Fitting a nanobody to a tetratricopeptide repeat protein

The surface covered by this nanobody was a patch of helices and neighbouring loops on a tetratricopeptide repeat protein from Acetobacteraceae, where exposed hydrophobic side chains lay among charged ones. All structures and binding effects described here were model predictions, and experiments might show otherwise.

Target sequence: MNYQLSPYHRHFLFPTWIRRIRARKIIRLANQARDARQWSLATENFHEALKQVPHRYDLWVQYGHALKESGLIIDAELSYRIALHGNPECADTYLQLGHVLKLQNRLAEAKAAYQEASRLDPNLSKNI

Starting nanobody: QVQLQESGGGLVQAGGSLRLSCAASGSTSIIRVTDWDRQAPGKQRELVATISRLGIYLYADSVKGRFTISRDNAKNTVYLQMNSLKPEDTAVYYCNARPQLGGLRTKNYWGQGTQVTVSS

Structure prediction before any mutation:
């Protein structure tokens, strides 16, 4: 399945360069919350940041991590899929997708995601 | 404990528009993600669009730029606005609610489907 990108960009009020400026502080707050393991706060700040800069696929990965740690497993799956749409050769993100699919008891899909992670980085197989 | 009712299907000429609705009732607070799927005769069911409770949404490539998924939280209703319809969009459209309770996924809930027919 192929996903279309940028769920937040449809009705932007400001140009991209303004949105990047607005996002910088929010991203710093999100990273600080993540590093302090304040997962609810991290998810809130990553979500607000991604409203401004939805093409930051690295942030979709971080948002996925925070969502997973907050127990929002299905939401984390969606965040990782958006990240993979933009960066389809990221082995670690496939590994994380596999984990959240496994937590949903979707074992065949989890296996496929883990196989793709190992194809992209064979060293990851020792961590599966 | 979740019931879904689709509406808004029908017959439309190519290039036309339809808006599908998926109204949820029952224990709706457990719903995290709602999907629109479709199944054309003789084909496998395919995902069309997805929206999460948090406002994250995704589209299949085949509908990119033509379909818009949205959510009205007050009405517990998810919409699929379908513009620039093509004959290949002809299918039964189903909504599917994916719940999560306490970090664990429970079973999906499906609507009965609504027929969309696009004439050339």
């Amino acid at each position: 399945m192929n996903y279309q990108l940028s769920p937040y960009h449809r009705h932007f009020l400001f140009p991209t360069w303004i949105r990047r400026i607005r996002a910088r502080k929010i991203i710093r707050l999100a990273n600080q919350a993540r590093d302090a393991r304040q997962w609810s706060l991290a998810t809130e700040n990553f979500h607000e940041a991604l409203k401004q800069v939805p093409h930051r696929y690295d942030l979709w990965v971080q948002y996925g991590h925070a969502l997973k740690e907050s127990g929002l497993i299905i939401d984390a799956e969606l965040s990782y899929r958006i990240a993979l749409h933009g960066n389809p050769e990221c082995a670690d993100t496939y590994l994380q997708l596999g984990h959240v699919l496994k937590l949903q008891n979707r074992l065949a899909e989890a296996k496929a995601a883990y196989q793709e992670a190992s194809r992209l980085d064979p060293n990851l197989s020792k961590n599966i | 404990q979740v019931q879904l009712q689709e509406s808004g299907g029908g017959l439309v000429q190519a290039g036309g528009s339809l808006r599908l609705s998926c109204a949820a009732s029952g224990s709706t607070s457990i719903i995290r993600v709602t999907d629109w799927d479709r199944q054309a005769p003789g084909k496998q069911r395919e995902l069309v669009a997805t929206i999460s409770r948090l406002g994250i949404y995704l589209y299949a490539d085949s509908v990119k730029g033509r379909f818009t998924i949205s959510r009205d939280n007050a009405k517990n209703t998810v919409y699929l606005q379908m513009n620039s319809l093509k004959p290949e969009d002809t299918a039964v459209y189903y909504c599917n609610a994916r719940p999560q309770l306490g970090g664990l996924r429970t079973k999906n809930y499906w609507g009965q489907g609504t027929q969309v027919t696009v004439s050339s």

Residues are numbered sequentially along each chain, without an antibody numbering scheme. At the start, the binder's Arg32, in the CDR1 loop, formed a salt bridge with target Asp75, while Arg98 in CDR3 paired with target Glu77. CDR2 rested against the target's Tyr63 and Leu78. Each candidate was made from the parent sequence, meaning the best design up to that point.

With Arg32 to Lys and Arg105 to Gly, the binder was expected to bind far less tightly. The model could not place it reliably, leaving no new contacts to inspect. Arg105 in CDR3 had lacked a steady partner, so suspicion fell on position 32. Lysine keeps the charge but lacks arginine's forked tip, which may have suited target Asp75.

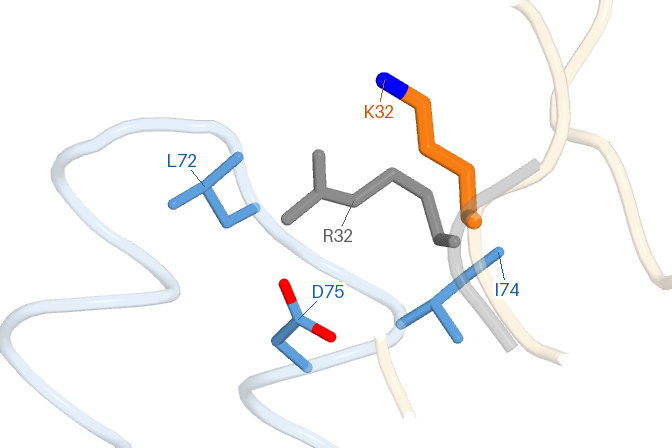
Binder Arg32 to Lys near target Leu72, Ile74 and Asp75, with the old side chain gray, the new one orange and target residues blue. Here and below, any dashes link polar atoms that lie close in one sampled model; some don't hold up in repeat predictions, and the text doesn't count them.

Pairing Arg32 to Tyr with Leu58 to Phe drew a strongly detrimental prediction, again without a dependable placement. Tyrosine could not supply the charge that had matched target Asp75. Leu58 in CDR2 had only grazed target Leu78 and Ile82, though a bulkier ring there might also have hurt.

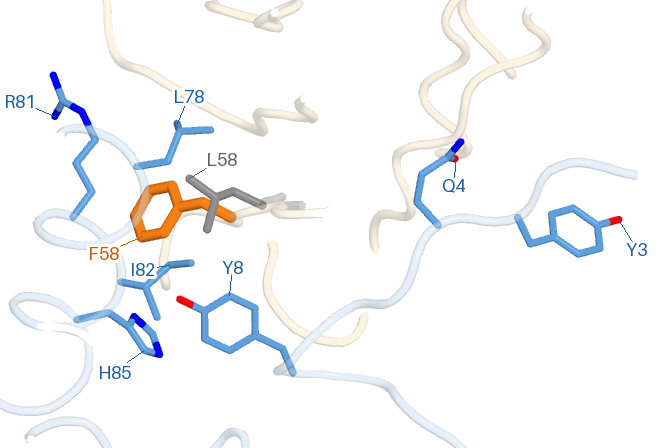
Binder Leu58 to Phe, with target Leu78, Arg81, Ile82 and His85.

By the model's reckoning, the Tyr59 to Val candidate was a stronger binder than the parent sequence. This CDR2 tyrosine had made no lasting contact, whereas valine settled against target Tyr8. The binder shifted, its Ser52 gaining a hydrogen bond to target Asp75 and its Gly55 a backbone bond to target Leu5, while its Tyr57 traded target Pro7 for Gln4. The smaller side chain may have let CDR2 lie closer to the target's N-terminal stretch. Val59 was carried forward.

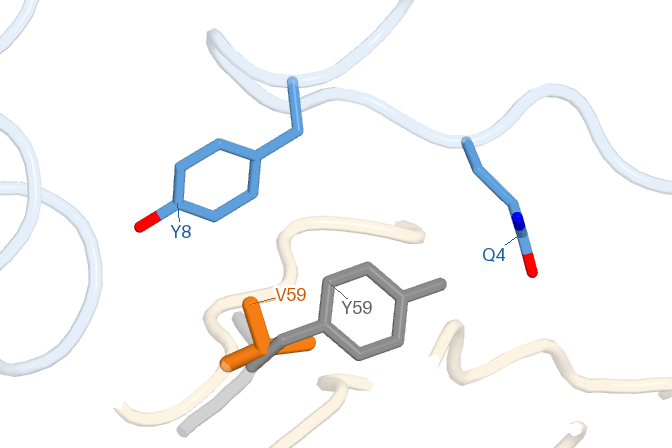
Binder Tyr59 to Val, with target Gln4 and Tyr8.

With Leu58 to Ala and Thr106 to His, binding was expected to weaken. Leu58 had by now been leaning on target Arg81 and Ile82, but alanine met target Met1 and Tyr3 instead. The binder moved and lost its backbone bonds to target Leu5, suggesting that leucine had helped seat CDR2. In CDR3, histidine gave up only a glancing contact with target Gln104.

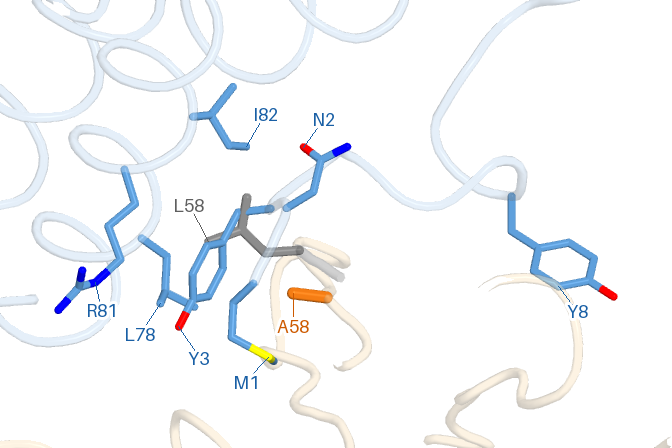
Binder Leu58 to Ala, with target Met1, Tyr3, Arg81 and Ile82.

The computed verdict on Ile51 to Thr with Gly55 to Phe was severely detrimental. Ile51 had rested on target Gln4 and Gly55 had bonded to the backbone of target Leu5, yet neither replacement held a contact. Binder Tyr57 also lost its grip on Leu5. A large ring in place of flexible glycine could have distorted CDR2, although the two effects were not separated.

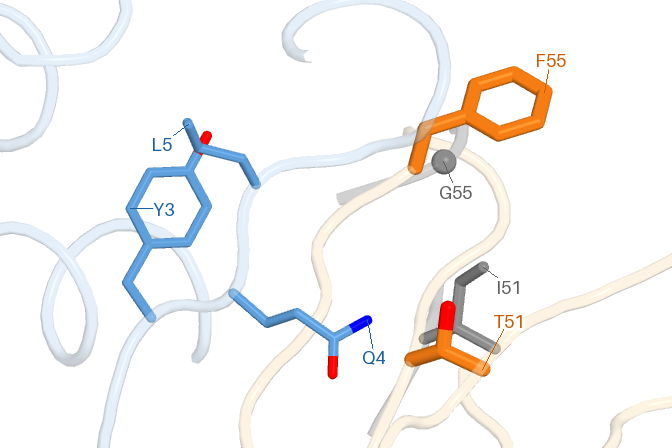
Binder Gly55 to Phe and Ile51 to Thr, with target Tyr3, Gln4 and Leu5.

The model rated Ile56 to Pro with Tyr57 to Thr a stronger binder than the parent sequence. Proline kept the contact with target Trp60 and exchanged target Tyr63 for Leu5. Threonine touched less of the target than tyrosine had, but preserved the backbone bond to Leu5. Nearby, binder Leu58 reached target His85, and the backbone of binder Val59 bonded to target Tyr8. Proline's rigidity and threonine's preference for an extended backbone may together have steadied CDR2. Both were kept.

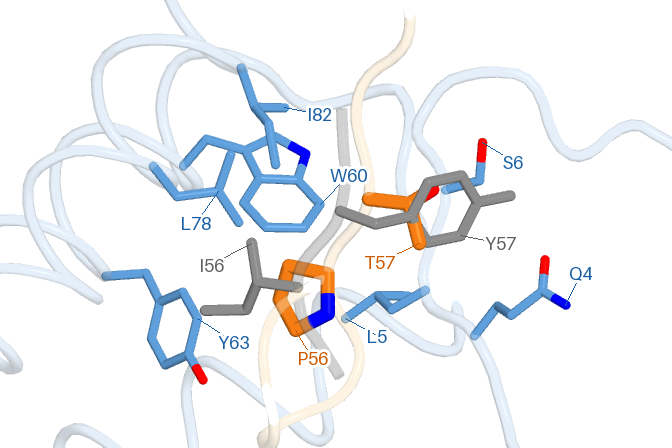
Binder Ile56 to Pro and Tyr57 to Thr, with target Gln4, Leu5, Trp60 and Tyr63.

With Pro99 to Ala and Leu101 to Tyr, the binder was expected to bind more tightly. The contacts of these CDR3 residues did not explain it: position 99 still only brushed target Ile74, and position 101 still had no steady partner. However, binder Leu104 and Thr106 came to rest on target Ile73 and Ile74, respectively, so the loop may have settled into a better shape. Both substitutions joined the parent sequence.

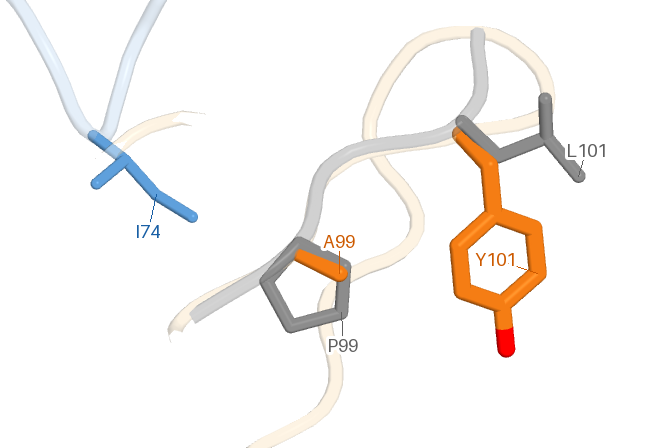
Binder Pro99 to Ala and Leu101 to Tyr, with target Ile74.

For Arg32 to Trp with Ala99 to Tyr, the predicted effect was detrimental. Tryptophan lay against target Leu72, giving up arginine's packing on target Ile74 and its salt bridge to Asp75. Tyrosine, despite its size, merely skimmed Ile74. The missing charge pair was a plausible cause, and new contacts from binder Asp61 and Lys64 to target His85 did not make up the loss.

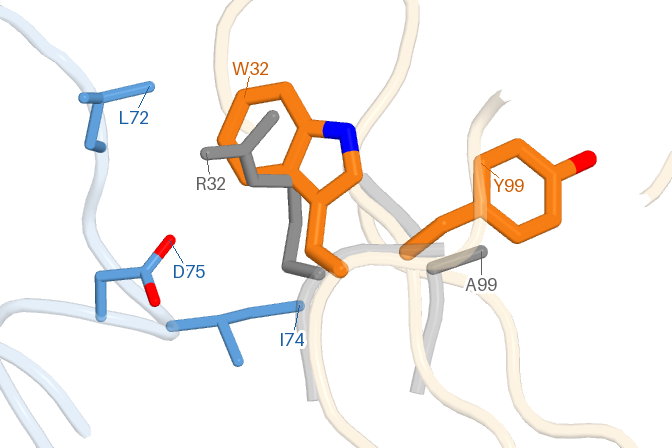
Binder Arg32 to Trp and Ala99 to Tyr, with target Leu72, Ile74 and Asp75.

As modelled, Leu54 to Gly with Thr57 to Tyr gave about as good a binder as the parent sequence. Glycine lost leucine's packing on target Asp75 and its backbone hydrogen bond to target His47. Tyrosine lay against target Leu5 without threonine's backbone bond. In the shifted complex, binder Leu58 picked up target Tyr3 and Leu78, perhaps compensating. Neither substitution was kept.

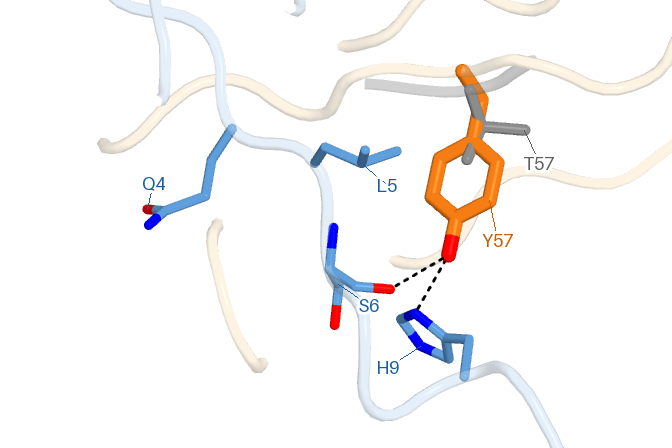
Binder Thr57 to Tyr, with target Gln4, Leu5, Ser6 and His9.

With Arg32 to Met and Arg98 to Glu, far weaker binding was expected. The salt bridges to target Asp75 and Glu77 vanished, and the nanobody docked differently. Methionine met the target's Arg56 and Asp58, while glutamate paired with the target's Arg20 and Arg56. Removing one positive charge and reversing another probably made the binder a poor match for the original acidic patch.

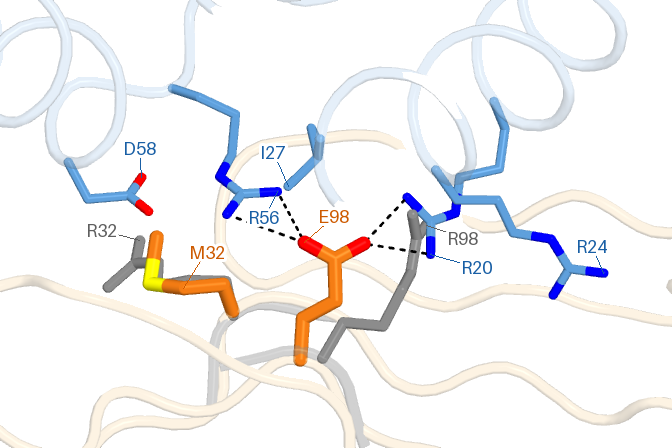
Binder Arg32 to Met and Arg98 to Glu, with the old binder laid onto the new pose near target Arg20, Arg56 and Asp58.

The model judged Ser52 to Asn with Gln100 to Ser heavily detrimental. Asparagine retained the hydrogen bond to target Asp75, but binder Gly55 and Thr57 came away from the backbone of target Leu5. In CDR3, Gln100 had hydrogen bonded to the backbone of target Gly71 and Ile73, whereas the shorter serine scarcely reached target Ile74. Lost reach in one loop, added bulk in the other, or both could have been responsible.

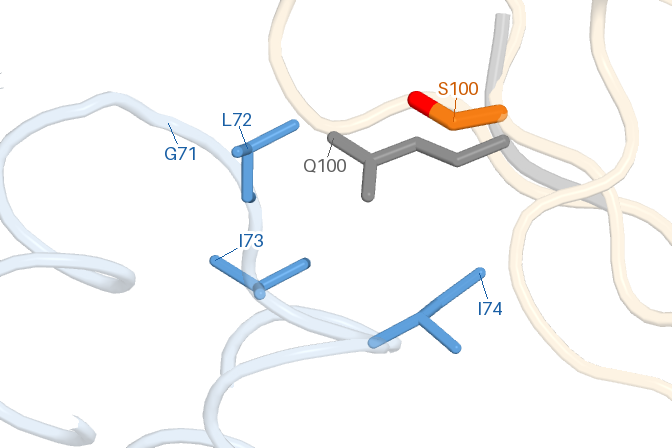
Binder Gln100 to Ser, with target Gly71, Leu72, Ile73 and Ile74.

By the model's reckoning, Gly55 to Val alone made a weaker binder than the parent sequence. Valine found hydrophobic partners in target Leu78 and Ile82, but the binder shifted and lost the glycine's backbone bond to target Leu5. Phenylalanine had lost that same bond, suggesting that the loop relied on a shape most easily adopted without a side chain here.

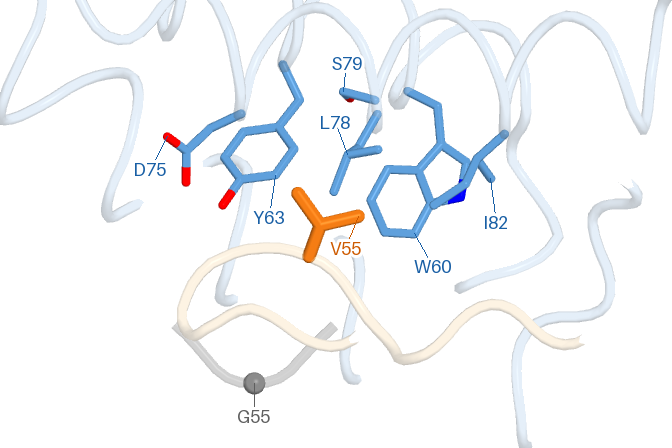
Binder Gly55 to Val, with the old binder laid onto the new pose near target Tyr63, Asp75, Leu78 and Ile82.

With Thr50 to Val and Pro56 to Ala, the binder was expected to bind about as tightly as before. Valine, similar in shape to threonine, stayed on target Leu78, so the hydroxyl appeared dispensable. Alanine held on to target Trp60 and swapped target Leu5 for Leu78, while binder Thr57 gained a hydrogen bond to target Ser6. The parent sequence stood.

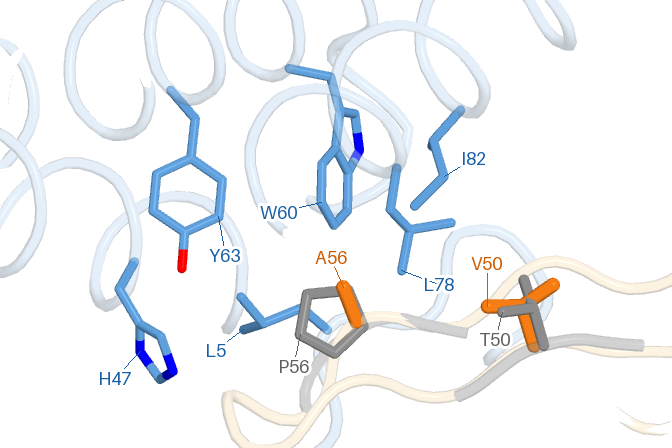
Binder Thr50 to Val and Pro56 to Ala, with target Leu5, Trp60 and Leu78.

On Pro56 to Val alone, the computed verdict was inconsequential. Like alanine, valine touched target Trp60 and Leu78, implying that proline's ring was not essential. Binder Leu54 lost its contacts with target His47 and Asp75 at no evident net cost. Proline stayed.

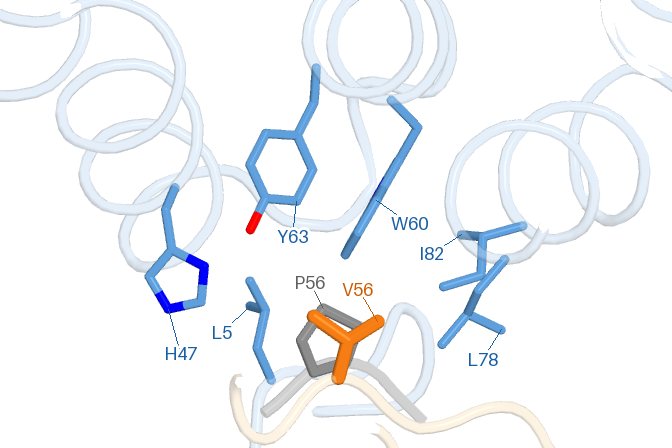
Binder Pro56 to Val, with target Leu5, His47, Trp60 and Leu78.

The model rated Arg32 to Gln with Pro56 to Phe a weaker binder than the parent sequence. Glutamine hydrogen bonded to the backbone of target Ile74 and Asp75 but could not form the salt bridge. Phenylalanine spread across target His47, Lys51, Trp60 and Tyr63, while neighbouring binder Gly55 lost its bond to target Leu5. Either the missing charge or the disturbed loop might have outweighed the extra packing.

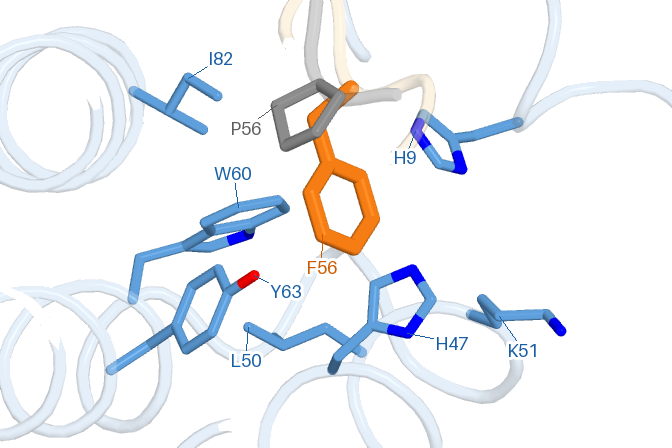
Binder Pro56 to Phe, with target His47, Lys51, Trp60 and Tyr63.

The best design overall carried Ile56 to Pro, Tyr57 to Thr, Tyr59 to Val, Pro99 to Ala and Leu101 to Tyr. It was predicted to bind far better than the starting nanobody, with a confidently modelled interface.

Final sequence: QVQLQESGGGLVQAGGSLRLSCAASGSTSIIRVTDWDRQAPGKQRELVATISRLGPTLVADSVKGRFTISRDNAKNTVYLQMNSLKPEDTAVYYCNARAQYGGLRTKNYWGQGTQVTVSS

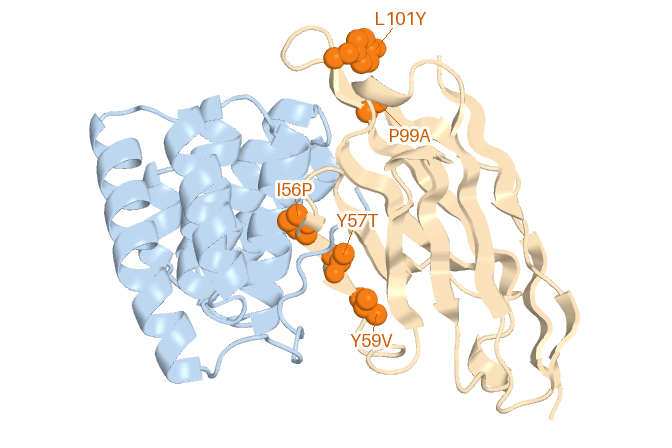
The whole final complex, with the target pale blue, the binder pale orange and side chains that differ from the start as orange spheres.

The predictions favored arginines at binder positions 32 and 98, facing target Asp75 and Glu77, along with hydrogen bonds from a small Ser52 and a long Gln100. Every candidate that replaced Arg32 fared worse, although each also carried a second substitution. Around these polar contacts, the favored design laid Leu58 across target Arg81, Ile82 and His85, set Thr50 on target Leu78, and covered target Ile73 and Ile74 with CDR3.

The predictions also favored a CDR2 backbone paired with target Leu5, with glycine at binder position 55 and compact residues nearby: proline, valine or alanine at 56, threonine at 57 (though tyrosine was tolerated) and valine at 59. The changes to avoid were removing the positive charges, adding bulk at 55 and, on the less certain evidence of paired substitutions, shortening Leu58 or Gln100.